Engineer: The target is a type II toxin-antitoxin system RelE/ParE family toxin from Alphaproteobacteria: MGWVVEFLNVEVRHELEAQPKDILANFLRISRLIEAHGLQKVHEPYVKHLEGRLWEMRMKGRDGIARAVYVTAAERRVVIVRVFTKKTQKTPRSEIELALKRAKEVL
The starting nanobody, numbered sequentially along its chain, is: EVQLVESGGGLVQPGRSLTLSCAASGSVFNIKYKGWYRQAPGKQRELVAAIDSTSIYYADSVKGRFTISRDNAKNSIYLQMNSLRPEDTALYYCARARANSVFDYYWGQGTQVTVSS

Analyst: All structures and binding effects here are computed rather than measured, and may be mistaken.

Engineer: What does the first trial do, with Y33->F + A99->R + D104->N in the binder's CDR1 and CDR3 loops?

Analyst: Predicted binding is improved, and this becomes the template for further mutations. F33 lies against target V10 and R13, as the tyrosine does. R99 reaches target E6, which alanine only grazes, while position 104 has no stable partner before or after. The pose shifts: binder Q44 meets target K21 and binder N100 pairs its backbone with target F7, but binder S55 loses its hydrogen bond to target V10. No single mutation can take the credit.

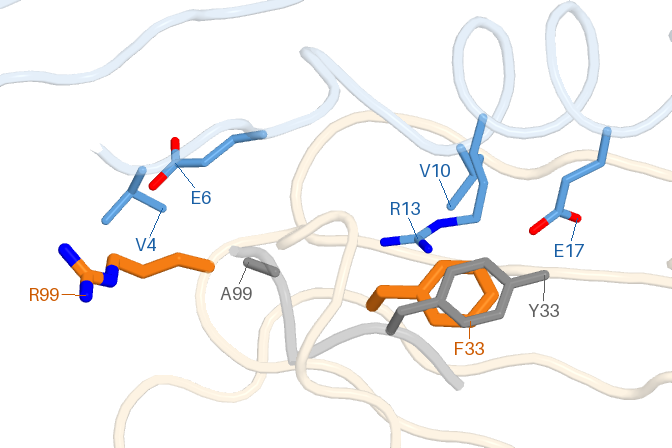
Y33->F and A99->R are shown with old side chains in gray and new ones in orange, near target E6, V10 and R13 in blue. The close-ups each come from a single predicted structure, whose polar contacts are dashed; the text goes by what most predictions agree on, which may be fewer bonds.

Engineer: What about V28->I + Y105->E, in the same two loops?

Analyst: Predicted binding is stronger, so both join the template. Position 28 makes no lasting contact either way. The tyrosine's hydrogen bonds to target R13 and E17 disappear and E105 finds no steady partner, but binder N104 now hydrogen-bonds to R13. Removing the bulky ring may let CDR3 settle differently, though the two mutations are not separated.

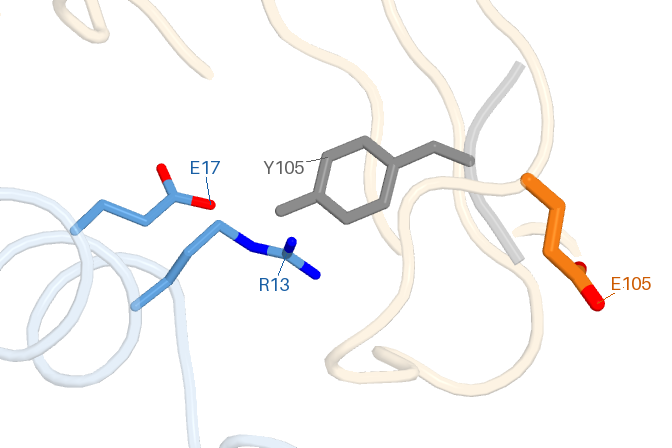
Y105->E is shown beside target R13 and E17.

Engineer: How does R98->Y + F103->L fare in CDR3?

Analyst: It scores below the template and is dropped. Neither residue at 98 engages the target. In the template, binder F103 rests on a target helix at L28, S31, R32 and E35, and leucine keeps all of these but L28. Target R13 also trades binder N104 for N100 and E105. Poorer coverage of the helix could contribute, but so could the change at 98.

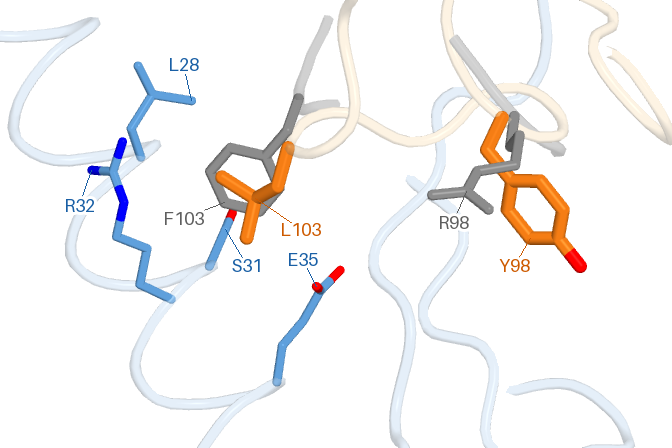
F103->L and R98->Y are shown with target L28, S31, R32 and E35.

Engineer: And A50->S + S101->M, in CDR2 and CDR3?

Analyst: Predicted binding is reduced, so the template stands. S50 still touches target V10, and M101 keeps the backbone hydrogen bond to target R13 while adding contact with target V4. The contacts do not explain the loss, although a polar hydroxyl may suit V10 less than alanine's methyl does.

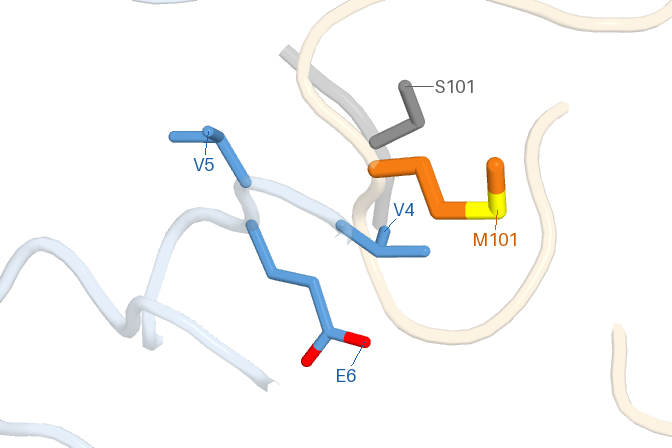
S101->M is shown near target V4, V5 and E6.

Engineer: What happens with R99->N + N100->L + V102->L, all in CDR3?

Analyst: That is a poorer predicted binder, and it is not kept. Position 99 loses its salt bridges to target E6 and E75, while L100 preserves the backbone pairing with target F7. Binder V102 pairs its backbone with V5 in a target strand. Leucine gives that up and reaches target R13, L16 and E17, still touching F7 and F27. Weakened strand pairing is one possible cause among several.

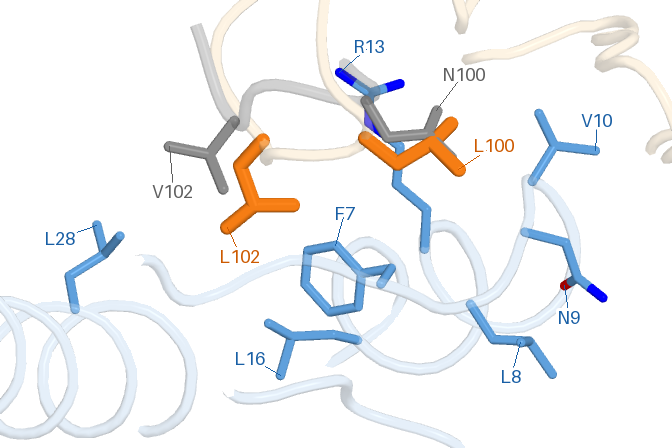
V102->L and N100->L are shown near target F7, N9, R13 and L16, with the old binder laid onto the new pose.

Engineer: What does S55->V do in CDR2?

Analyst: Predicted binding is essentially unchanged, and the template keeps serine. Serine only brushes target N9 and V10, and valine only brushes V10. Binder F33 loses its contact with V10 at no evident cost. Position 55 seems too peripheral for this swap to matter.

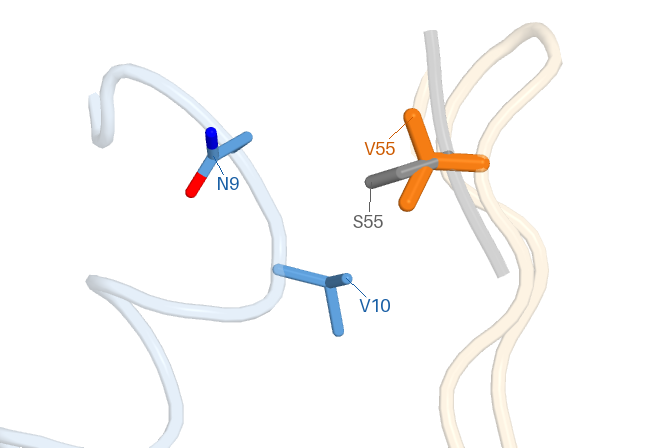
S55->V is shown beside target N9 and V10.

Engineer: And Y57->Q, in the same loop?

Analyst: It scores about level with the template, so tyrosine stays. The ring lies against target V10 and H14, with a hydrogen bond to H14. Glutamine lacks that bond but touches both residues and target E11, and binder N100 gains a hydrogen bond to target R13. The ring appears replaceable when another side chain covers the patch.

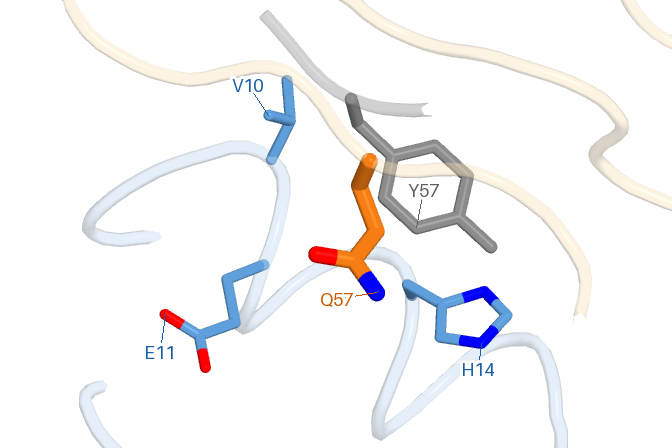
Y57->Q is shown with target V10, E11 and H14.

Engineer: How about R99->A + N104->D + E105->Y, which restores the starting CDR3?

Analyst: Predicted binding is far weaker, and the template is retained. Alanine cannot form the salt bridges to target E6 and E75, and D104 loses the hydrogen bond to target R13. Y105 regains its bonds to target R13 and E17, apparently without compensating. This suggests that the CDR3 mutations matter as a group.

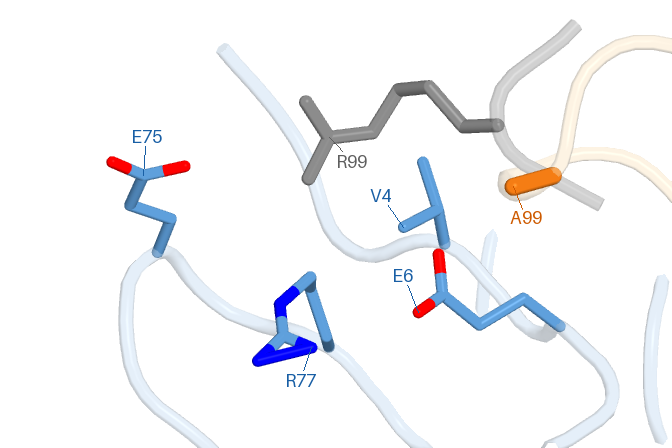
R99->A is shown near target E6, E75 and R77.

Engineer: What comes of F33->Y + R99->G + N100->S?

Analyst: The combination is computed to be strongly unfavorable and is discarded. Y33 keeps the contacts with target V10 and R13, while G99 loses the salt bridges. S100 no longer pairs with the backbone of target F7 and only skims target V4, V5 and E35. That suggests a displaced CDR3, without showing which mutation displaces it.

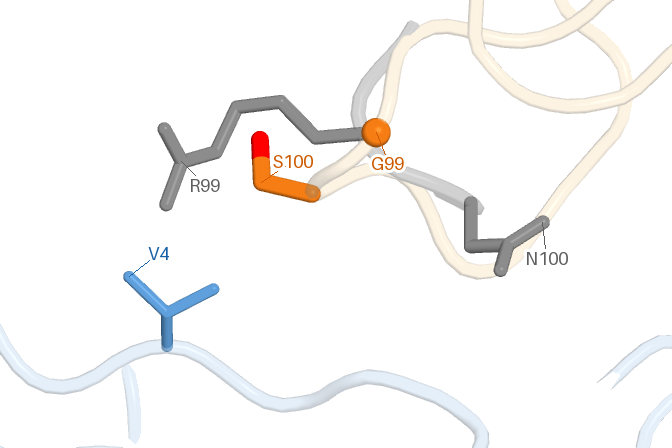
N100->S and R99->G are shown near target V4, with the old binder overlaid on the new pose.

Engineer: And R99->G alone?

Analyst: It is a better predicted binder and becomes the template. Arginine bridges to target E6 and E75 but also sits near the positively charged target R77, whereas glycine holds no stable contact. Relief of that repulsion, or greater backbone freedom, may outweigh the salt bridges. The previous trial's loss therefore seems to involve F33->Y or N100->S, perhaps in combination with the glycine.

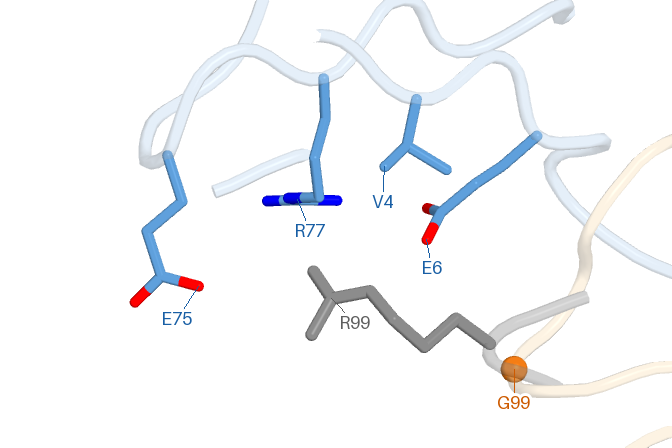
R99->G is shown with target E6, E75 and R77.

Engineer: What does F103->L do by itself on this template?

Analyst: Predicted binding is sharply reduced, so phenylalanine stays. Its ring spans target L28, S31, R32 and E35, whereas leucine makes only glancing contact with L28, R32 and E35. This helix face probably needs a broad, flat side chain to cover L28 and the nonpolar parts of its polar neighbors.

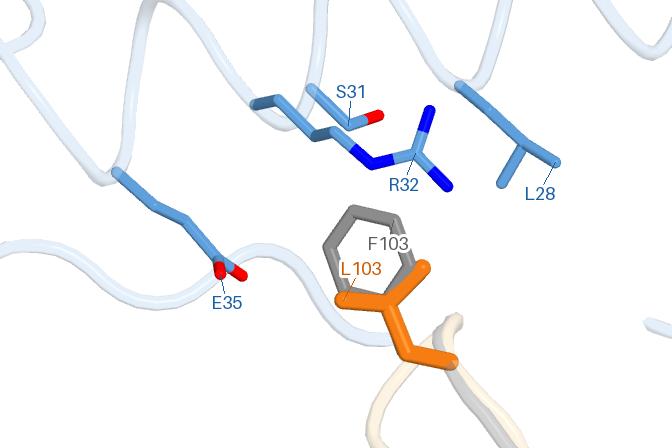
F103->L is shown against target L28, S31, R32 and E35.

Engineer: What about F29->S + S53->D + F103->L, one in each CDR?

Analyst: It scores far below the template, and nothing carries forward. Positions 29 and 53 have no steady target partner in either form. Leucine again hardly reaches the helix, and binder framework residue Q44 loses its hydrogen bond to the backbone of target Q19. F103->L could account for the drop alone, and the other mutations do not rescue it.

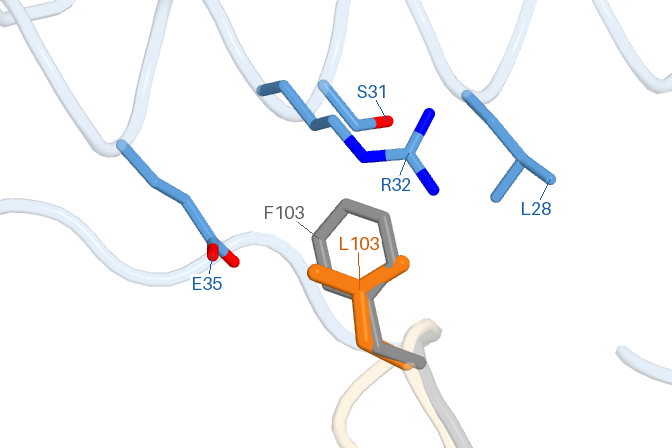
F103->L is drawn beside target L28, S31, R32 and E35.

Engineer: How does F33->Y + N100->G + E105->Y turn out?

Analyst: Predicted binding is much weaker, leaving the template as it is. Y33 touches the same residues as phenylalanine, and Y105 hydrogen-bonds to target R13 and E17. However, G100 bonds to target R13 instead of F7, binder V102 loses its backbone pairing with target V5, and binder Q44 leaves target Q19 and K21. Losing the strand pairing plausibly costs more than the new bonds return, though no one mutation can be blamed.

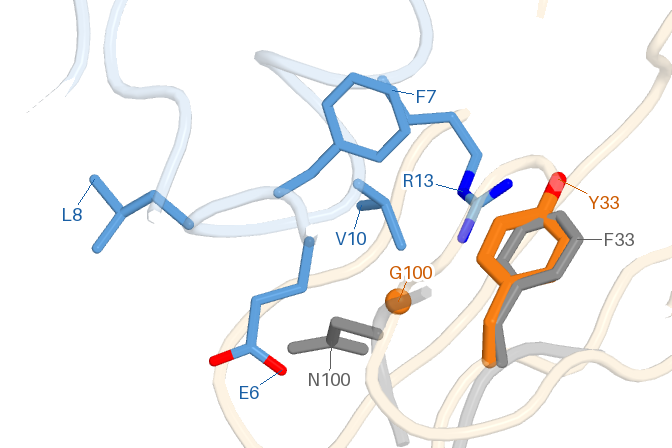
N100->G and F33->Y are shown near target E6, F7, V10 and R13.

Engineer: What about N100->D in CDR3?

Analyst: It is a far poorer predicted binder, so asparagine remains. The backbone bond to target F7 survives, but aspartate puts a negative charge against target E6. Since asparagine and aspartate are nearly the same shape, charge repulsion is the likely reason.

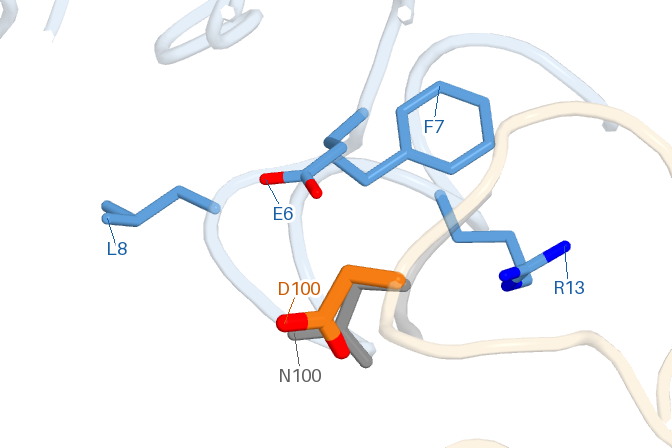
N100->D is shown beside target E6, F7, L8 and R13.

Engineer: And R98->Y on its own?

Analyst: That is computed to be unfavorable, and the template keeps arginine. Neither side chain has a lasting target contact, so the contacts offer no explanation. An indirect effect on the shape of CDR3 is possible.

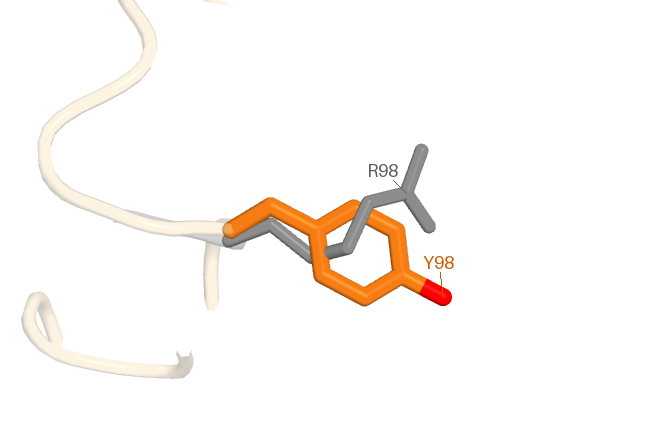
R98->Y is shown with no target residue close enough to draw.

Engineer: What does V102->N do in that loop?

Analyst: Predicted binding is greatly reduced, and valine stays. Valine pairs its backbone with target V5 and nestles among target V5, E6, F7 and F27. Asparagine loses all of this and merely grazes target L28. Binder F103 also slips off target S31 and E35, and binder Q44 loses its bond to target Q19. A polar amide probably suits this largely hydrophobic site poorly, unsettling the neighboring contacts too.

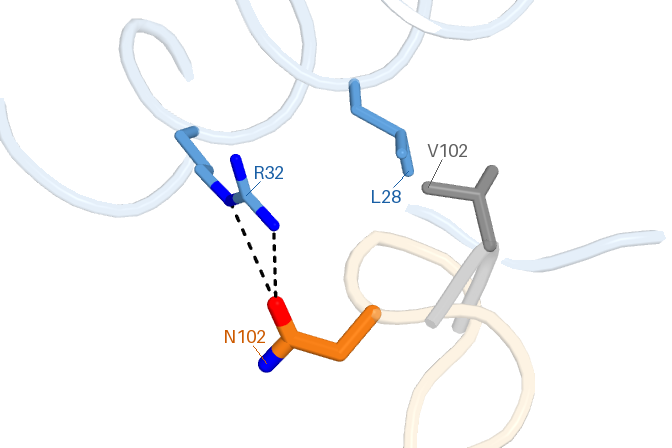
V102->N is shown near target L28 and R32, with the old binder superimposed on the new pose.

Engineer: Which design is best overall?

Analyst: The template carrying V28->I + Y33->F + A99->G + D104->N + Y105->E relative to the start. Its predicted binding is far stronger than the starting nanobody's, and its interface is modelled with confidence.
Its sequence is: EVQLVESGGGLVQPGRSLTLSCAASGSIFNIKFKGWYRQAPGKQRELVAAIDSTSIYYADSVKGRFTISRDNAKNSIYLQMNSLRPEDTALYYCARARGNSVFNEYWGQGTQVTVSS

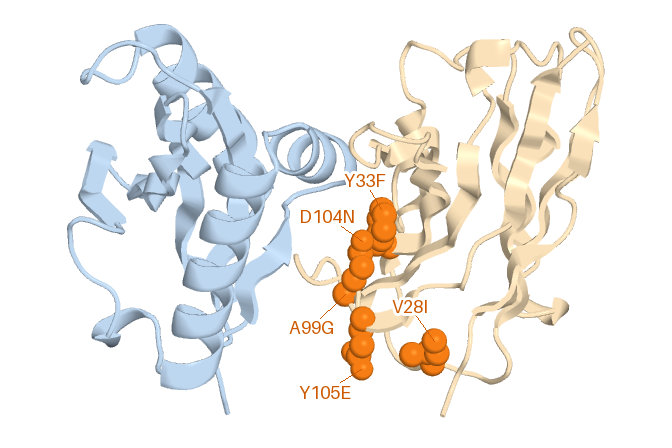
The whole final complex is shown with the target in pale blue, the binder in pale orange and the side chains that differ from the start as orange spheres.

Engineer: What does this target want from a binder?

Analyst: The predictions favor a CDR3 that pairs its backbone with the target strand at V5 and F7 while covering the nearby helix. That calls for neutral asparagine at binder position 100, a compact hydrophobic valine at 102, and a phenylalanine ring at 103 against target L28, S31, R32 and E35. Glycine is preferred to arginine at 99, despite the lost salt bridges. Binder N104 and the backbone of S101 hold target R13, although N104, like I28, F33 and E105, is supported only in combination with other mutations.

Outside CDR3, binder F33, A50, D52 and Y57 surround target V10, while framework Y37 hydrogen-bonds to target E17 and framework Q44 meets target Q19 and K21. Valine at binder position 55 and glutamine at 57 are each tolerated.

The predictions disfavor a negative charge at binder position 100 beside target E6, a polar amide at 102, leucine at 103 and tyrosine at 98. They also disfavor the combinations that give up the backbone pairing with the target strand, even when new contacts form elsewhere.